Designing a nanobody against UPF0738 protein BpOF4_01860

The target was UPF0738 protein BpOF4_01860: MKKLNVLEITKNSEGYAAACEHTFTQDEIKGIKAGERMLVDSDGLALIYIIEDDEQFYYVSFGQNTWPMLDEAYKTETPLILEFDSNHTLELVQLHAELDFLLENIEGNSNYGEELETAVCEVFKKTV

The starting nanobody, numbered sequentially along the chain, was: EVQLVESGGGLVQAGGSLRLSCVASGITLEGEVIAWYRQPPGNERDWVATIFRRAKDYADSVKGRFTVSRDNAKNTLYLQMNSLEPEDTATYYCWDERRNIWGQGTLVTVSS

In silico complex, binder last:
């Protein structure tokens, strides 16, 4: 399973930008599309956005250090842009809707584990 | 209500083949991240394969022997298992990753 760790999220004039580590070539980046699905990584305490090409999919991992800025983008419904480099970006479309779905699913759901639920609730709020 | 129901398990000799099915209701599998996991007797669940749209990924231990596929018209996920080994003996589950919903499982026993 190929995972790309988000290093940081910063705010700019066009929205929020997520910088990630990757080993893609320029040609590979051209084929990458937003998957419009988010998942939970309970063991890694991370939230996942899926990106894909014609043959493979990849997990863009938002670790706990990125959650405060992710929450800002979520609550303001501001676009979140994945930056591969200064010339290649990808808008993570449907992020608000998918994150909204995950947050509802996590609340009060022991299947995700107590540690994840607690950590998510502390950052994304609200009903504790 | 989302349900996943596995079937197709059974007893097979080493070197044999089986095809497992996972029939879904309450969701349309085409747009979902669905995985096969297996739980060997007395052990934890191990990842086997994942499918998302056209993309597929496999655990190293099953690459070249197992193929995951989806029939959208039947809303069914398949796991074709070839060249089976005794180490493949397990209960096989399909899993909707987005919703964290598991099927009930189907038992595969591979005899030497």
């Amino acid at each position: 399973m190929k995972k790309l760790n988000v290093l940081e999220i910063t705010k700019n004039s066009e929205g929020y930008a997520a910088a990630c580590e990757h080993t893609f070539t320029q040609d590979e980046i051209k084929g990458i599309k937003a998957g419009e699905r988010m998942l939970v990584d309970s063991d890694g305490l991370a939230l996942i956005y899926i990106i894909e090409d014609d043959e493979q999919f990849y997990y863009v991992s938002f670790g706990q250090n990125t959650w405060p800025m992710l929450d800002e983008a979520y609550k303001t419904e501001t676009p979140l842009i994945l930056e591969f480099d200064s010339n290649h970006t990808l808008e993570l479309v449907q992020l608000h809707a998918e994150l909204d779905f995950l947050l509802e699913n996590i609340e009060g759901n022991s299947n995700y584990g107590e540690e994840l639920e607690t950590a998510v609730c502390e950052v994304f709020k609200k009903t504790v | 209500e989302v349900q996943l129901v596995e079937s197709g398990g059974g007893l097979v000799q080493a070197g044999g083949s089986l095809r497992l099915s996972c029939v879904a209701s309450g969701i349309t599998l085409e747009g979902e991240v669905i995985a096969w996991y297996r739980q060997p007797p007395g052990n934890e669940r191990d990842w086997v394969a994942t499918i998302f749209r056209r993309a597929k990924d496999y655990a190293d231990s099953v690459k070249g022997r197992f193929t995951v596929s989806r029939d959208n018209a039947k809303n069914t996920l398949y796991l074709q298992m070839n060249s089976l080994e005794p180490e493949d003996t397990a209960t096989y589950y399909c899993w909707d990753e987005r919703r964290n919903i598991w099927g009930q499982g189907t038992l595969v026993t591979v005899s030497s």

All structures and binding effects described here were computed predictions, and none was measured experimentally.

The first mutant combined R53->H and A55->G in CDR2. Binder R53 had formed a salt bridge with target E52 and a hydrogen bond to the backbone of target G35, while binder A55 had rested against target Q56 and F57. Predicted binding was enhanced by the pair, and this mutant became the current lead. H53 lay against target E52 and hydrogen-bonded to it, G55 only grazed target E55, Q56 and F57, and binder D57 lost its contact with target F57. Histidine may have fitted better beside E52, and glycine may have eased the turn of the loop, but this comparison could not separate the two.

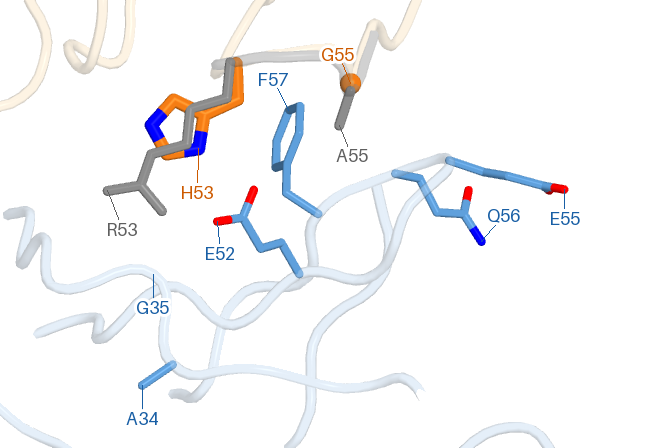
R53->H and A55->G are shown near target G35, E52, Q56 and F57, with old side chains in gray, new ones in orange and target residues in blue. Each close-up shows one of several predicted models, with close polar atoms joined by dashes; the text goes by what most predictions agree on, which may be fewer bonds.

The edit G31->T added a side chain in CDR1, where the glycine backbone had hydrogen-bonded to target R37. Modelled association was about on par with the current lead, which was retained. T31 made the same backbone bond and nothing new, which probably explained the lack of effect.

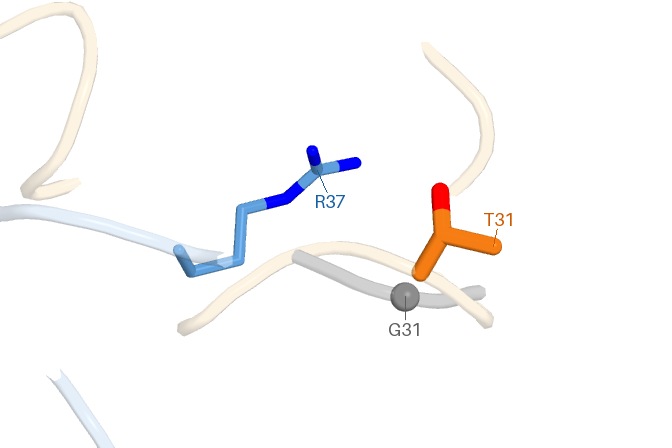
G31->T is shown beside target R37.

In CDR3, R98->K replaced an arginine that had lain against target R37, E98 and F101, forming a salt bridge with E98 despite the nearby positive charge of R37. The prediction was a large loss of affinity, and the edit was dropped. The mutant could not be placed reliably on the target. Since lysine is also cationic, charge alone appeared insufficient, and the reach and flat, hydrogen-bonding guanidinium group of arginine may have mattered.

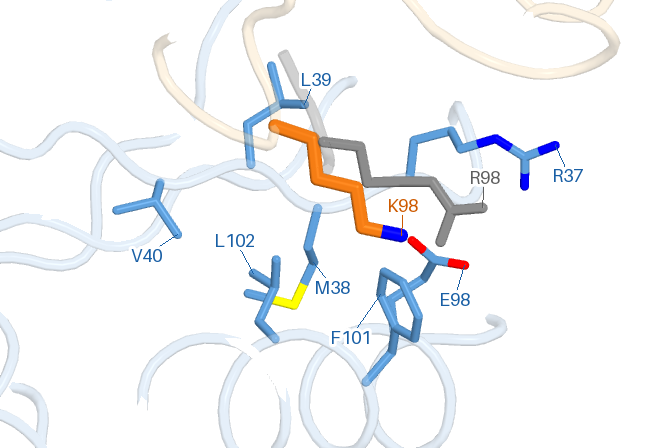
R98->K is shown with target R37, L39, E98 and F101.

The edit H53->R restored the starting residue in place of the histidine that had contacted target E52, while keeping G55. Its computed effect on binding was unfavorable, so H53 stayed. Arginine regained its salt bridge with target E52 and its bond to the backbone of target G35, and binder R54 paired with target D54, but binder F52 lost contact with target E52. Histidine was thus preferred when G55 was present, perhaps because close packing around F52 was worth more than surface salt bridges, which compete with water.

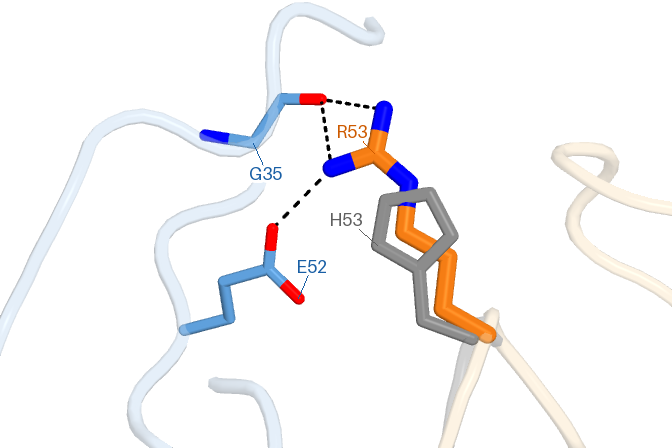
H53->R is shown with target G35 and E52.

The CDR3 edit N100->W replaced an asparagine that had touched target Y112 and hydrogen-bonded to the backbone of target N111. This form was predicted to grip the target more tightly, and it became the current lead. W100 preserved both interactions and also packed against target V40, S42 and N111. The gain plausibly came from laying more nonpolar surface on this patch.

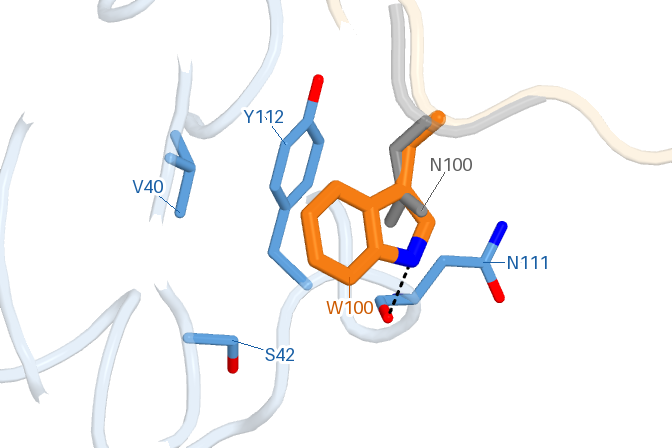
N100->W is shown with target V40, S42, N111 and Y112.

The edits E97->R and R98->Y were examined together. Binder E97 had contacted target L39 and hydrogen-bonded to target Y59, while binder R98 had touched target R37, L39 and F101 and paired with target E98. Predicted binding was greatly diminished, and neither edit was kept. No dependable bound arrangement emerged. Tyrosine could not supply the salt bridge, and the charge reversal at position 97 may have added to the damage, although their shares were unresolved.

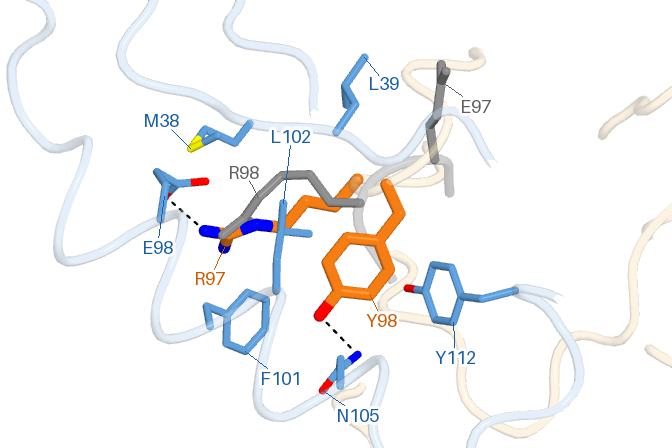
E97->R and R98->Y are shown with target L39, E98, F101 and Y112.

The edit G55->D put an acidic side chain where glycine had only brushed target E55, Q56 and F57. Modelled association was strongly disfavored relative to the current lead, so G55 remained. D55 packed against target Q56 and F57 and bonded to the Q56 backbone, and binder D57 regained contact with target F57. However, the new carboxylate sat close to target E52. Repulsion from this acidic stretch, possibly with a loss of glycine's backbone freedom, seemed to outweigh the added contacts.

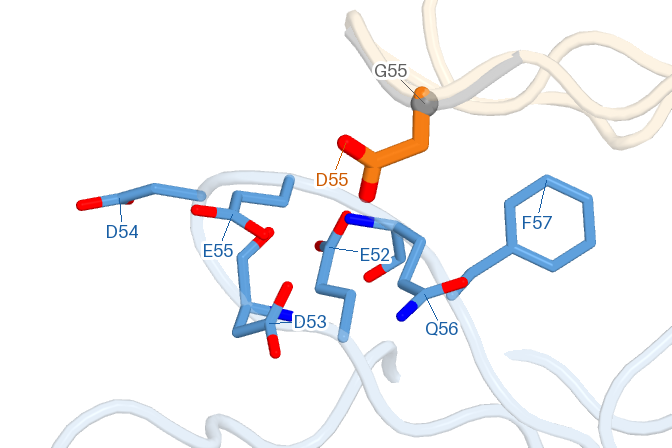
G55->D is shown with target E52, D53, D54, E55, Q56 and F57.

In CDR2, F52->M replaced a ring that had nestled among target G35, R37, I50, E52 and F57. The computed result was a large drop in affinity, and phenylalanine was kept. Methionine reached the same residues except R37. Elsewhere, binder V33 parted from target L39, binder E97 lost its bond to target Y59, and binder R99 left target F101, although binder R54 gained interactions with target E52 and D54. These scattered changes suggested that the rigid ring helped seat the whole binder in a way that a flexible chain could not.

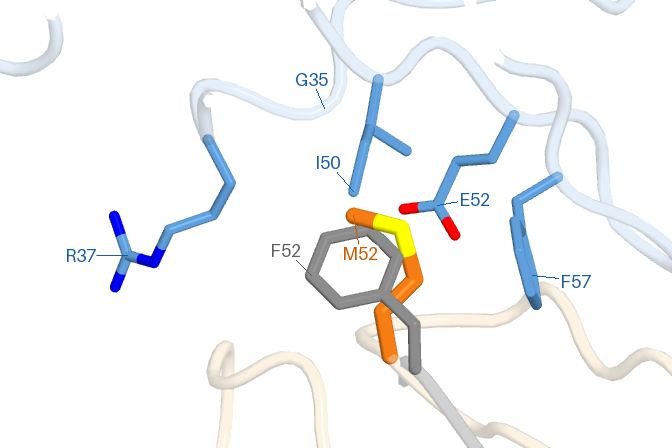
F52->M is shown among target G35, R37, I50, E52 and F57.

Another mutant paired D57->V with E97->S. In the current lead, binder D57 had hydrogen-bonded to the backbone of target M1, and binder E97 had touched target L39 and bonded to target Y59. The predicted effect was highly unfavorable, and both edits were discarded. The modelled complex was too uncertain for new contacts to be assigned. Valine lacks a hydrogen-bonding side chain and serine is much shorter than glutamate, so either edit, or both, could have been responsible.

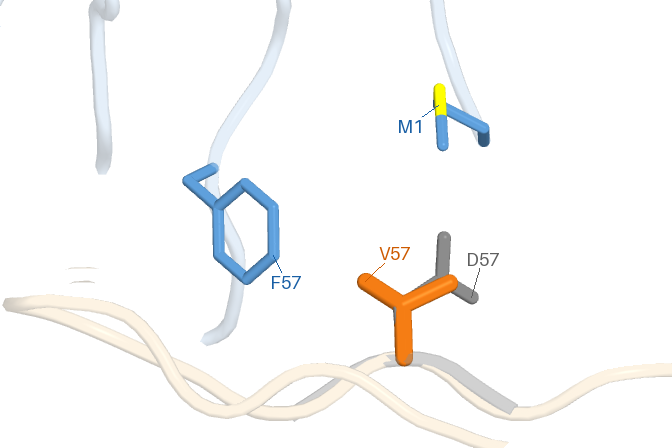
D57->V is shown laid onto the earlier design's pose, near target M1 and F57.

The edit W100->V shrank a residue that had covered target V40, S42, N111 and Y112 and bonded to the N111 backbone. The valine form was expected to hold the target about as tightly, and the current lead was unchanged. V100 touched only N111 and Y112 and made no hydrogen bond. A small nonpolar group against those residues apparently sufficed, so the bulk of tryptophan was probably not essential.

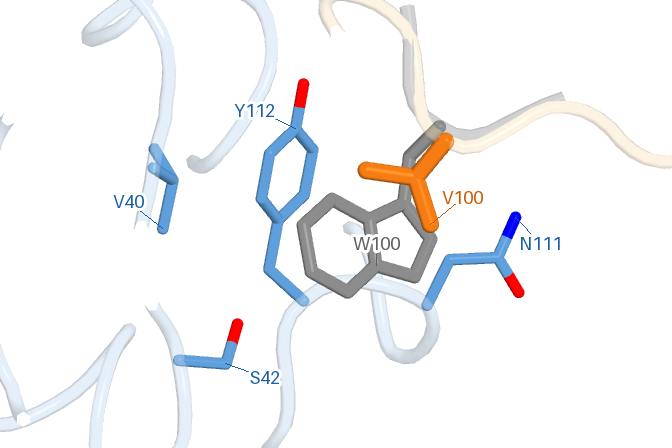
W100->V is shown with target V40, S42, N111 and Y112.

The combination of H53->K and R98->Y altered both CDR2 and CDR3. Binder H53 had bonded to target E52, while binder R98 had paired with target E98 and lain against target R37, L39 and F101. Computed binding was sharply diminished, and the mutant was set aside. It adopted no well-defined position on the target. Removal of R98 was the likely cause, given the earlier result with lysine there, and the effect of K53 itself remained unknown.

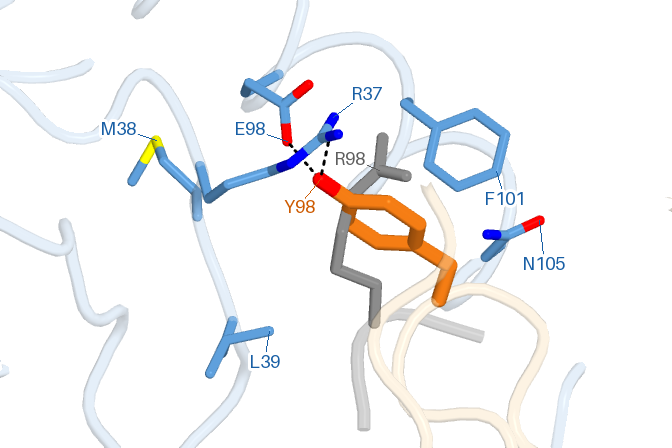
R98->Y is shown with target R37, L39, E98 and F101.

The edit R99->Q removed a positive charge from CDR3, where arginine had leaned on target F101. Predicted association was favored over the current lead, and the edit was carried forward. Q99 made a backbone hydrogen bond to target N105 in place of the F101 contact, and a salt bridge between binder E32 and target R37 disappeared. These contacts did not clearly explain the gain, although a neutral neighbor for binder R98 may have let the loop settle more comfortably.

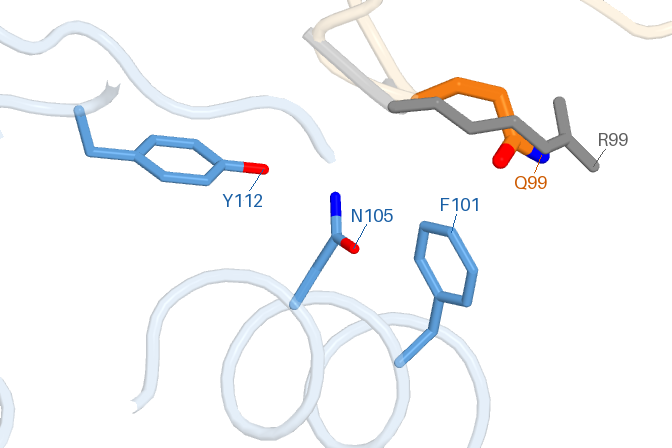
R99->Q is shown with target F101, N105 and Y112.

With W100->K, lysine replaced the indole that had spanned target V40, S42, N111 and Y112. The prediction indicated no real difference in affinity, and W100 stayed. K100 lay along target V40 and Y112, bonded to the V40 backbone, and used its own backbone to bond to target N109 and N111. Binder W95, R98 and Q99 gained contacts with target N111, Y112 and F101, respectively, while binder E97 lost its bond to target Y59. The hydrocarbon stem of lysine may have stood in for the ring, with the other changes roughly cancelling.

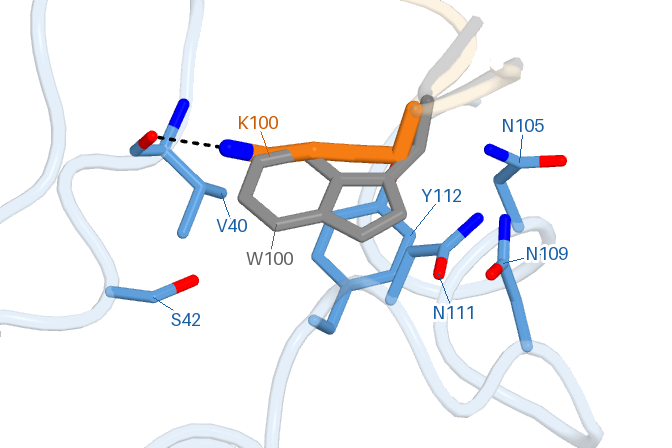
W100->K is shown with target V40, N109, N111 and Y112.

The edit R98->V put a short, branched residue where arginine had contacted target R37 and F101 and paired with target E98. Its modelled effect on binding was severely unfavorable, and it was not adopted. No trustworthy complex was obtained. Valine removed the like charge beside target R37, but any relief was presumably small next to the loss of the salt bridge and the long packing surface.

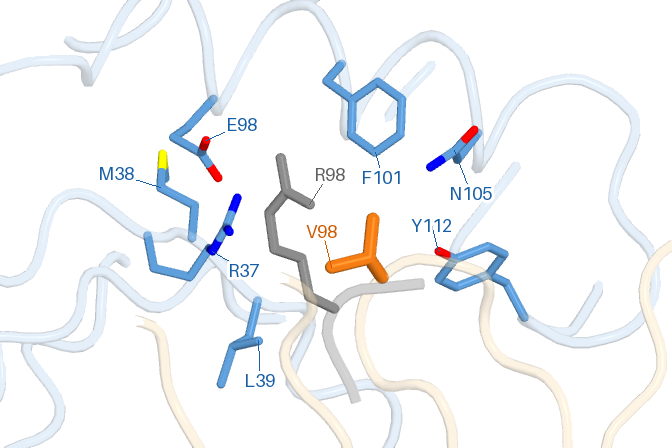
R98->V is shown with target R37, L39, E98 and F101.

In CDR2, D57->L replaced an aspartate that had touched target M1 and hydrogen-bonded to its backbone. The leucine form was predicted to grip less tightly, so D57 was retained. L57 lay against target F57 instead of M1. That hydrophobic contact apparently did not repay the loss of the polar attachment at the start of the target chain.

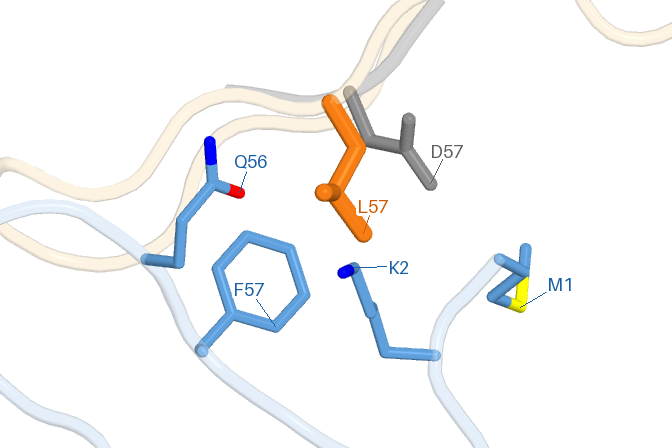
D57->L is shown with target M1, K2, Q56 and F57.

The edits R98->Y and W100->N were made together. Binder R98 had engaged target R37, E98 and F101, and binder W100 had covered target V40, S42, N111 and Y112. Predicted binding was greatly reduced, and the current lead stood. The placement of this mutant was too doubtful to interpret. Both edits could have contributed, since asparagine had already fared worse than tryptophan and every mutant lacking R98 had fared poorly.

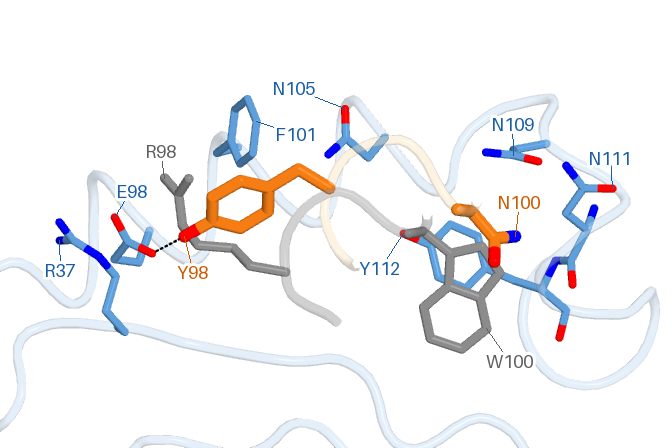
R98->Y and W100->N are shown with target R37, E98, F101, N111 and Y112.

The mutant with H53->G and W100->N changed the histidine that had bonded to target E52 and the tryptophan that had rested on target V40, S42, N111 and Y112. The calculation pointed to a large loss of affinity, and neither edit was retained. G53 scarcely reached target E52, and N100 touched only target Y112. Thinner contact in both loops probably accounted for the result, though the cost of glycine alone was not established.

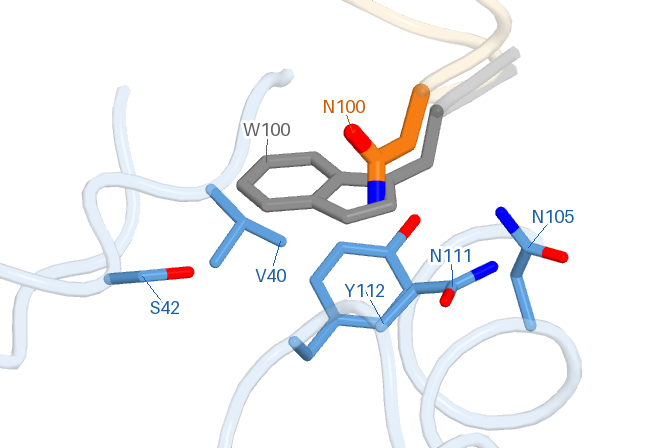
W100->N is shown with target V40, S42, N111 and Y112.

The pair R98->L and W100->V placed aliphatic residues where arginine had met target R37, E98 and F101 and tryptophan had met target V40, S42, N111 and Y112. The computed effect was strongly unfavorable, and the pair was rejected. No binding mode could be assigned with confidence. Because W100->V alone had been tolerated, the likelier cause was leucine, which could not pair with target E98.

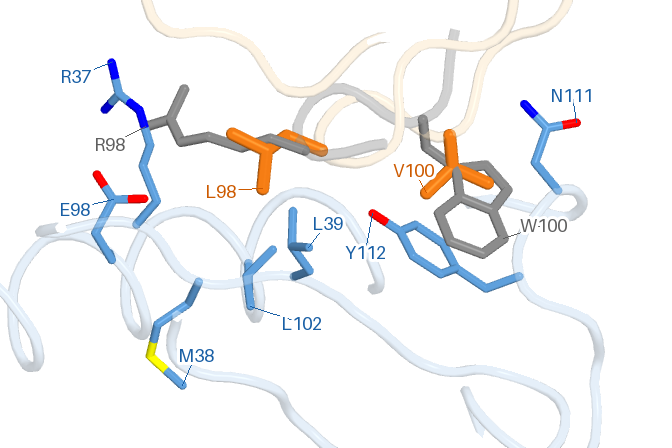
R98->L and W100->V are shown with target R37, L39, E98, N111 and Y112.

The best design overall carried R53->H, A55->G, R99->Q and N100->W. It was predicted to bind far better than the starting nanobody, and its interface was modelled with confidence.

Its sequence was: EVQLVESGGGLVQAGGSLRLSCVASGITLEGEVIAWYRQPPGNERDWVATIFHRGKDYADSVKGRFTVSRDNAKNTLYLQMNSLEPEDTATYYCWDERQWIWGQGTLVTVSS

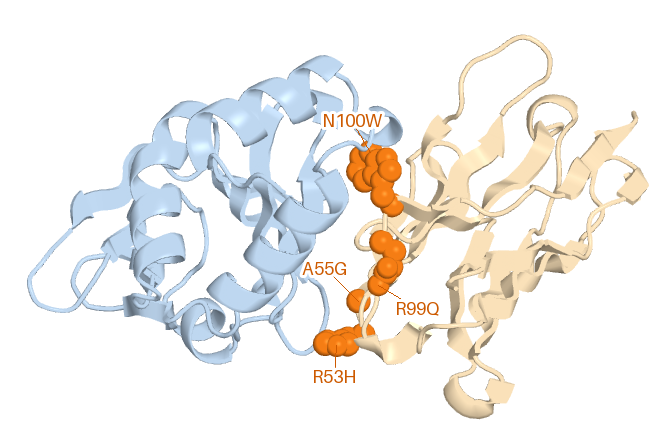
The whole final complex is shown with the target in pale blue, the binder in pale orange and the side chains that differ from the start as orange spheres.

Taken together, the predictions favored a binder anchored by an aromatic F52 among target G35, R37, I50, E52 and F57, and by R98 against target E98 and F101. Around these, they favored histidine at binder position 53 beside target E52, glycine at 55, aspartate at 57 for the backbone of target M1, and neutral glutamine over arginine at 99. Position 100 accepted tryptophan, valine or lysine, each able to lay nonpolar surface on target Y112, whereas asparagine served less well. Position 31 bonded through its backbone and tolerated threonine. Binder E97, facing target L39 and Y59, seemed prudent to keep, although it was never edited alone. The changes to avoid were replacing R98, even with lysine, trading the F52 ring for methionine, making position 57 hydrophobic, and placing an acid at 55 near target E52.